Researcher: A glutamate on the target, a NifU C-terminal domain-containing protein, meets both helix 1 and helix 4 of a 93-residue minibinder, beside a largely hydrophobic patch.

The target is: MLSRERVESVLDRIRPLMQADGGDIELIEVHGNSARVRLTGMCSGCPSAHMTLYMGVEMALREEIKEFEELQVV

The starting binder is: SRTAALLDAFLRMFERLARLGGGEKEFEKLKKRVNEIKYGPTIKDLREIKQMARELAREIAKNPKYRDEAIAMFKSFALFVDYLIILKKEAMQ

Predicted starting complex, target first:
Amino acid sequence: MLSRERVESVLDRIRPLMQADGGDIELIEVHGNSARVRLTGMCSGCPSAHMTLYMGVEMALREEIKEFEELQVV
Amino acid sequence: SRTAALLDAFLRMFERLARLGGGEKEFEKLKKRVNEIKYGPTIKDLREIKQMARELAREIAKNPKYRDEAIAMFKSFALFVDYLIILKKEAMQ
Repeated sequence: MLSRERVESVLDRIRPLMQADGGDIELIEVHGNSARVRLTGMCSGCPSAHMTLYMGVEMALREEIKEFEELQVV
Repeated sequence: SRTAALLDAFLRMFERLARLGGGEKEFEKLKKRVNEIKYGPTIKDLREIKQMARELAREIAKNPKYRDEAIAMFKSFALFVDYLIILKKEAMQ
């Protein structure tokens, strides 16, 4: 169903965009139709700003992956 | 249609921030333009709404209470829009 490779493909397109802002994203695991990620770099210490930024990542995943359910942040 | 729904979700979040922190004129411009293009935006359209959202976020950020949230919202929107641009460029190949 949802594979790590599909999620990683979307994230690979996003990483340069995040790296330009001094951040990065690590895929921890995929389970069911959801993914767990870690945000690294300059913004990693600000939870409220991180939650808003993860929305953009989640929207990109939802745009590409119809069955995507939830992005979980470590 | 999925793209349009996701852009609408962003508009609702920007609307709330504009009402709370100021920038309603900038929000109305962004809303109008997004509604005109959301069912079939070109790369030029996507760049334009990204710039309009940047300007809106700058206006909201003049209010220190909402500045961090406005910046984060713009970065989130810009990430999504930049992703859409990537998809369109790949579709042209």

Modeller: Every structure here is a computational estimate, as is every gain, loss or tie. Each trial is compared with the parent sequence, the best design so far.

Researcher: Binder Ser76 hydrogen-bonds to the target backbone at Thr52 and Gly56, and Leu84 touches that glutamate, Glu63. Does S76Y+L84H reduce binding?

Modeller: Yes, predicted binding falls, and no reliable pose emerges. Tyrosine may be too bulky so near the target backbone, but either swap could be responsible.

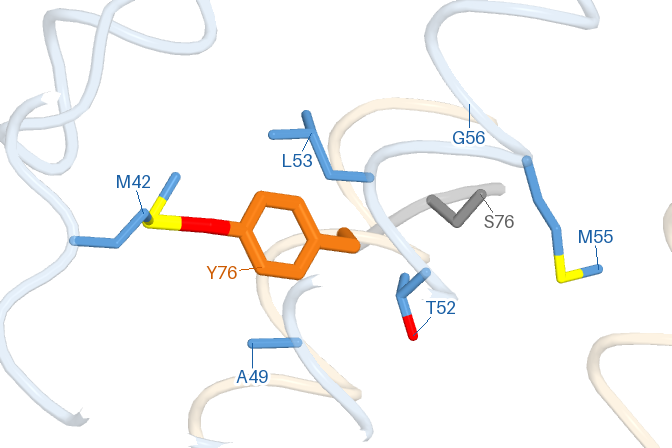
S76Y near target Thr52 and Gly56, with the old side chain gray, the new one orange and target residues blue. Each close-up shows one of several predicted models, with close polar atoms joined by dashes; the text counts only contacts that most of the models share.

Researcher: Binder Leu79 rests against target Ile14, Leu17, Gly56 and Val57. Could L79N cost some grip?

Modeller: Yes, the modelled grip loosens and the placement is uncertain. A polar amide probably suits this greasy patch poorly.

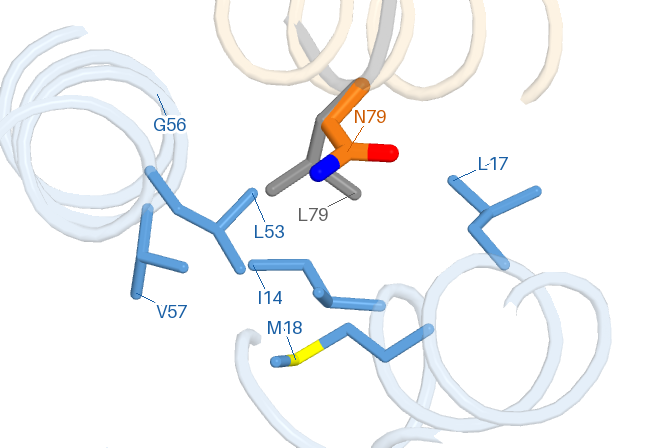
L79N, overlaid on the parent's pose, near target Ile14, Leu17 and Val57.

Researcher: Binder Ile86 leans on target Leu17. True or false: I86A strengthens binding.

Modeller: False; predicted binding weakens, without a dependable pose. Alanine is probably too short to cover that leucine.

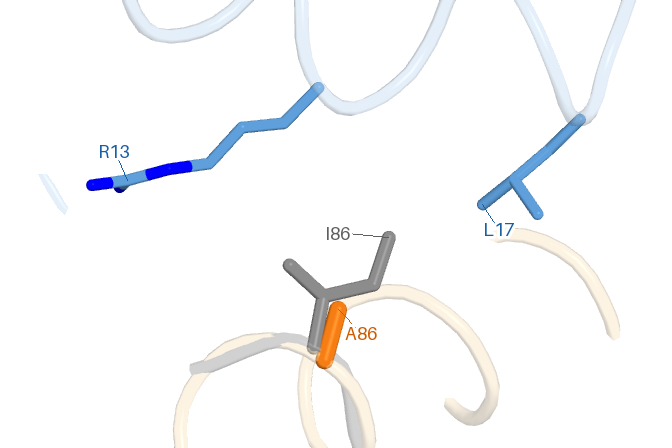
I86A beside target Arg13 and Leu17.

Researcher: Binder Tyr83 contacts target Val10, Arg13, Ile14 and Ala60 and hydrogen-bonds to Glu64. True or false: Y83I makes a weaker binder.

Modeller: True, it is predicted to be weaker. Its contacts are unresolved, but isoleucine likely cannot match the ring's reach.

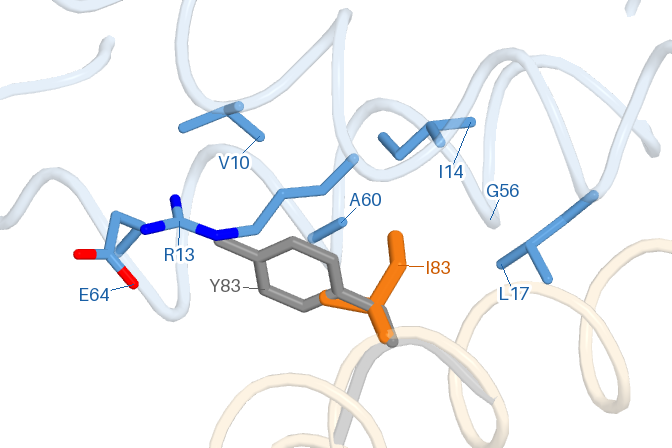
Y83I, overlaid on the parent's pose, near target Val10, Ile14 and Glu64.

Researcher: Binder Thr3 hydrogen-bonds to target Glu63, and Asp82 touches target Leu17. Does T3R+D82I reduce binding?

Modeller: Yes, computed binding drops, with no trustworthy arrangement. Losing threonine's hydrogen bond may matter, though neither swap appears alone.

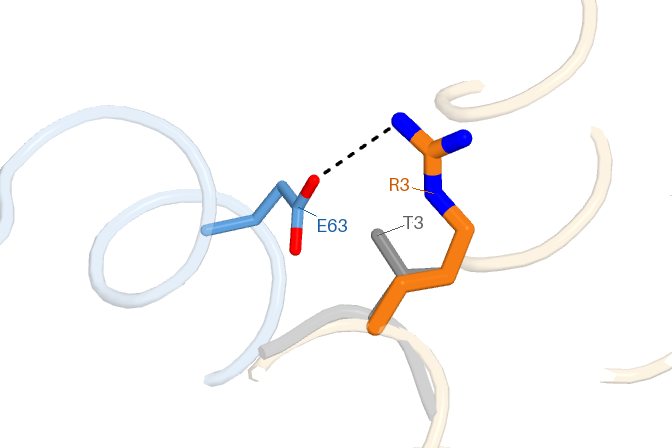
T3R beside target Glu63.

Researcher: Binder Phe80 lies against target Met59, Ala60 and Glu63. Could F80L loosen the grip?

Modeller: Yes, the predicted grip slackens and the pose is doubtful. Leucine may fill this space less fully than a ring.

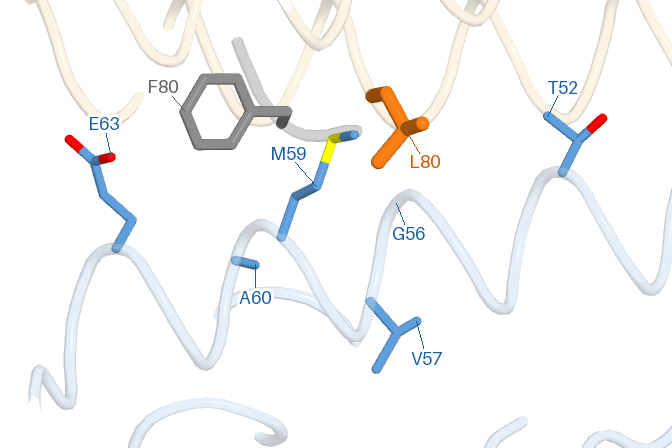
F80L near target Met59, Ala60 and Glu63.

Researcher: At that same phenylalanine, true or false: F80Y strengthens binding.

Modeller: True, predicted binding improves greatly. Tyr80 keeps those contacts and adds a hydrogen bond to target Glu63, while binder Arg2 gains one to that residue's backbone. The hydroxyl plausibly adds a polar anchor without sacrificing packing. F80Y joins the parent sequence.

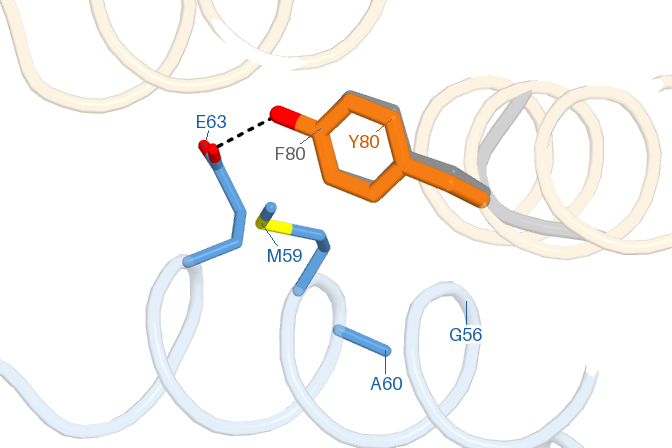
F80Y near target Met59, Ala60 and Glu63.

Researcher: Back to binder Tyr83, spanning target Val10, Ile14 and Glu64. True or false: Y83D weakens binding.

Modeller: True, modelled binding is far weaker, with no credible pose. Aspartate removes the ring and may repel the target's nearby glutamates.

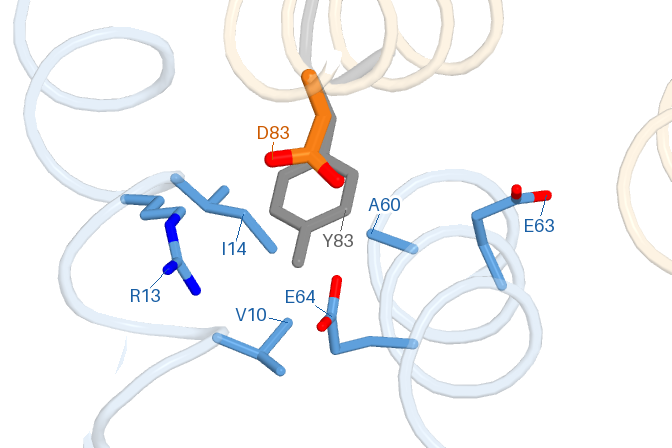
Y83D, overlaid on the parent's pose, near target Ile14, Glu63 and Glu64.

Researcher: Binder Arg2 hydrogen-bonds to the target backbone at Arg62 and Glu63 and touches Lys66. Does R2A reduce binding?

Modeller: Yes, predicted binding declines. Alanine only grazes target Glu63, so the lost hydrogen bonds may contribute.

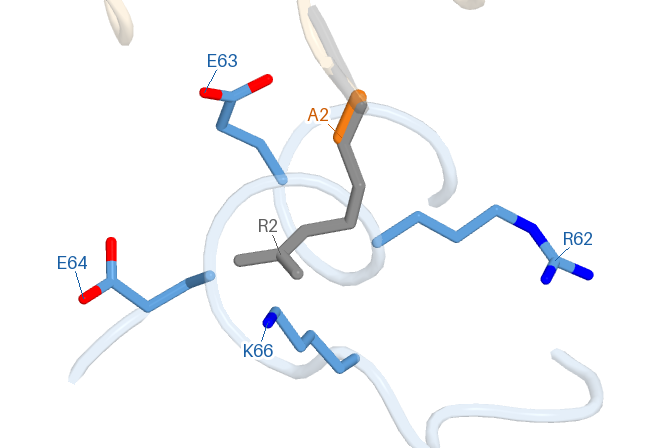
R2A near target Arg62, Glu63 and Lys66.

Researcher: Binder Leu79 now reaches target Met18 as well as Ile14, Leu17, Gly56 and Val57. Could L79V cost some grip?

Modeller: Yes, the computed grip loosens. Valine keeps only target Ile14 and seems too short for the patch, although binder Tyr83 gains packing against target Glu64.

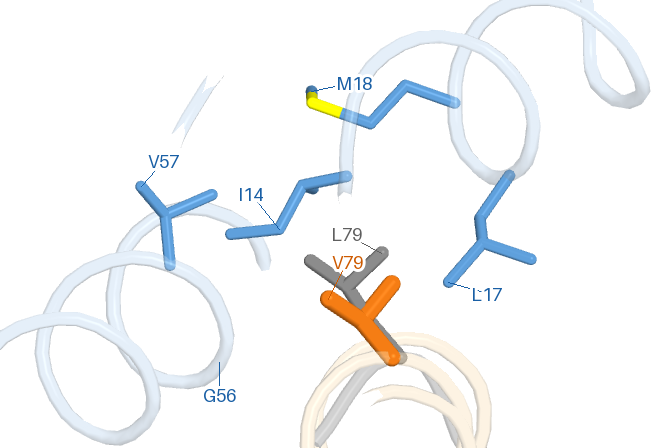
L79V among target Ile14, Leu17, Met18 and Val57.

Researcher: Binder Leu79 fills that patch, while Tyr80 covers target Met59 and Ala60 and bonds to Glu63. True or false: L79V+Y80H strengthens binding.

Modeller: False; predicted binding gets much weaker, and the pose is unreliable. Valine alone costs less, suggesting that histidine's smaller, more polar ring adds to the damage.

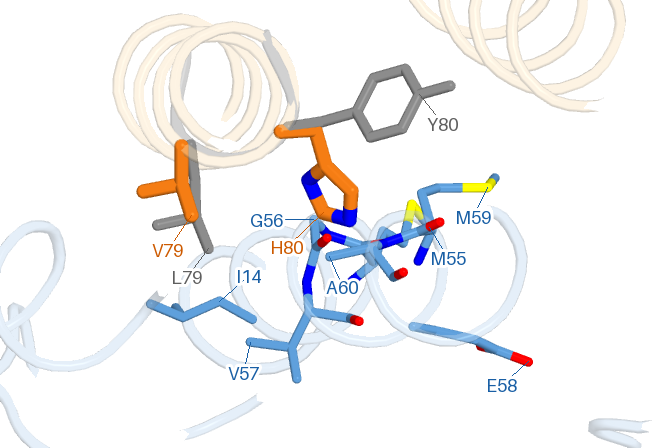
L79V+Y80H, overlaid on the parent's pose, near target Ile14, Met59 and Ala60.

Researcher: Binder Leu6 contacts target Met59, Arg62 and Glu63, while Glu69 brushes target Thr52. True or false: L6M+E69D makes a weaker binder.

Modeller: True, much weaker in the prediction. Met6 keeps target Met59 and Arg62, Asp69 skims target Ser48 and Ala49, and binder positions 6 and 80 stop packing against Glu63. These small shifts don't explain so large a drop or show which swap causes it.

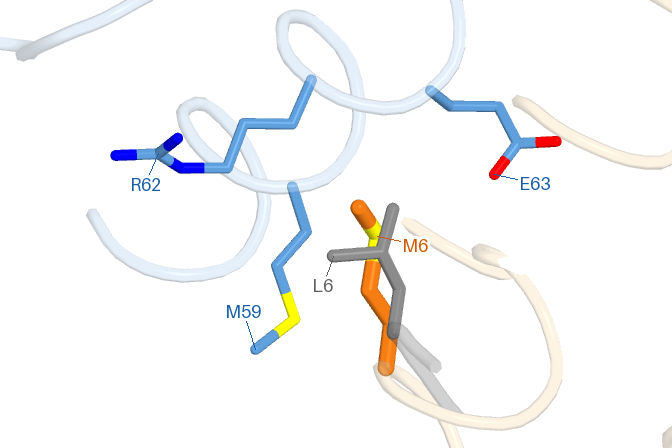
L6M near target Met59, Arg62 and Glu63.

Researcher: Binder Arg2 bonds to the target backbone, and Tyr83 to target Glu64. Does R2P+Y83F reduce binding?

Modeller: No, predicted binding increases. Pro2 rests on target Glu63. Phe83 loses the hydrogen bond but keeps the ring's neighbours and packs against target Glu63 and Glu64, and binder Leu87 reaches Glu64 too. Proline may suit the start of a helix, and the ring may matter more than its hydroxyl, but neither swap can take sole credit. Both enter the parent sequence.

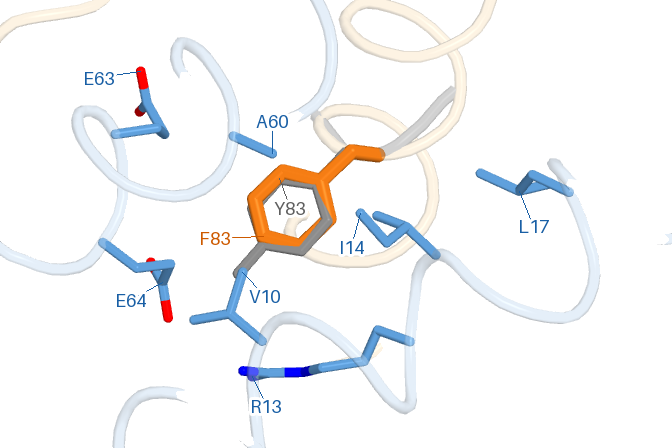
Y83F among target Val10, Arg13, Ile14 and Glu64.

Researcher: Binder Met73 sits against target Thr52 and Met55. Could M73H cost some grip?

Modeller: Yes, the modelled grip loosens sharply, leaving no convincing pose. A rigid, polar ring probably fits poorly where a flexible, nonpolar chain lies.

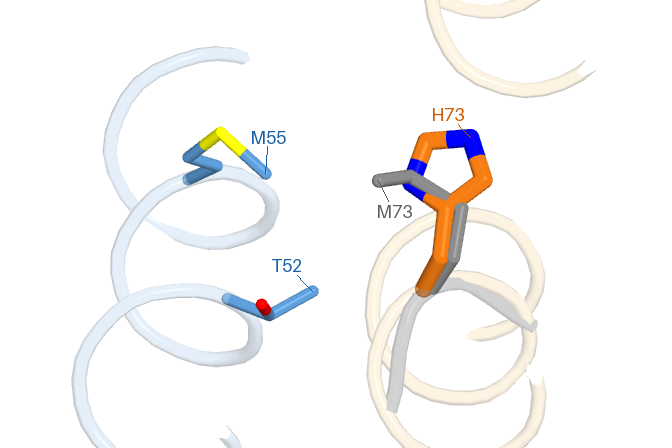
M73H, overlaid on the parent's pose, near target Thr52 and Met55.

Researcher: Binder Leu6 still touches target Met59, Arg62 and Glu63. True or false: L6A strengthens binding.

Modeller: True, predicted binding improves. Ala6 touches only target Met59, binder Ser76 gains contact with target Leu53, and Tyr80 loses its packing on Glu63 but keeps the hydrogen bond. A smaller residue may let the helices settle, though the contacts don't establish that. L6A is carried forward.

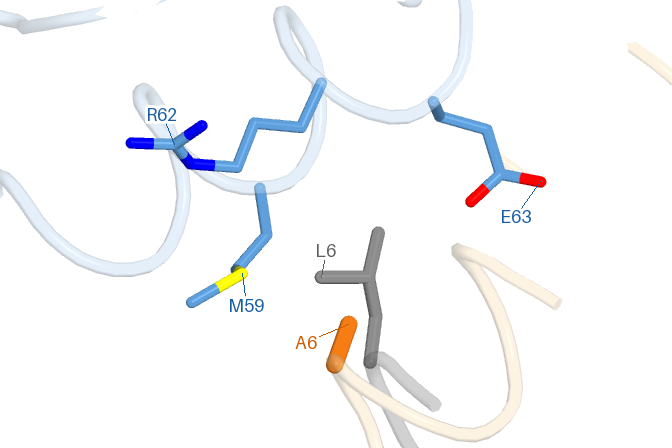
L6A near target Met59, Arg62 and Glu63.

Researcher: Binder Met73 now contacts just target Thr52. True or false: M73L weakens binding.

Modeller: False; predicted binding barely shifts. Leucine also touches Thr52, so either nonpolar chain seems adequate. The parent sequence keeps methionine.

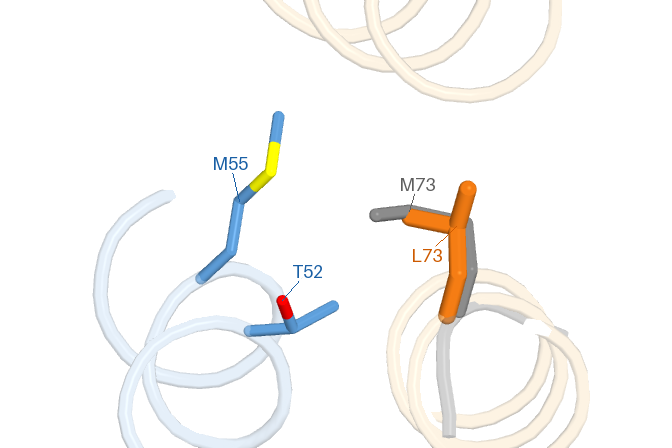
M73L near target Thr52 and Met55.

Researcher: Which design ranks highest overall?

Modeller: The one carrying R2P+L6A+F80Y+Y83F, with a confidently modelled interface and far better predicted binding than the start.

Its sequence is: SPTAAALDAFLRMFERLARLGGGEKEFEKLKKRVNEIKYGPTIKDLREIKQMARELAREIAKNPKYRDEAIAMFKSFALYVDFLIILKKEAMQ

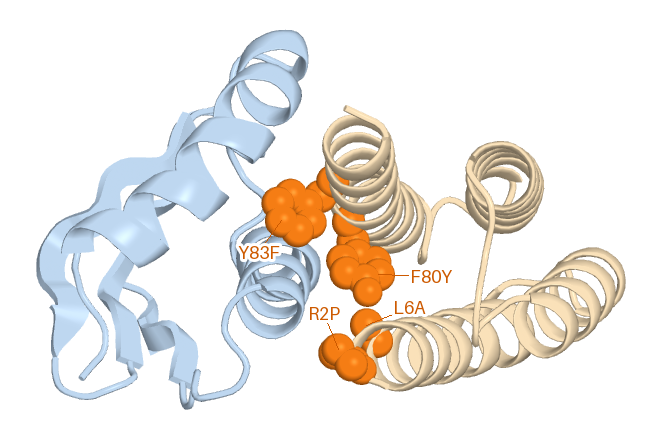
The final complex, with the target pale blue, the binder pale orange and side chains changed from the start as orange spheres.

Researcher: What does this target want from a binder?

Modeller: The predictions favor a mostly hydrophobic face on helix 4: leucine at 79 and isoleucine at 86 around target Leu17, an aromatic ring at 83, and methionine or leucine at 73. The clearest single gain is tyrosine at 80, which both packs and hydrogen-bonds to target Glu63. On helix 1 they favor a small alanine at 6, and proline at 2 when paired with Phe83. Binder Thr3 and Ser76 supply hydrogen bonds, though neither is tested alone.

They disfavor shortening binder positions 79 or 86, trading the rings at 80 or 83 for aliphatic chains, and putting alanine at 2, histidine at 73, asparagine at 79 or aspartate at 83.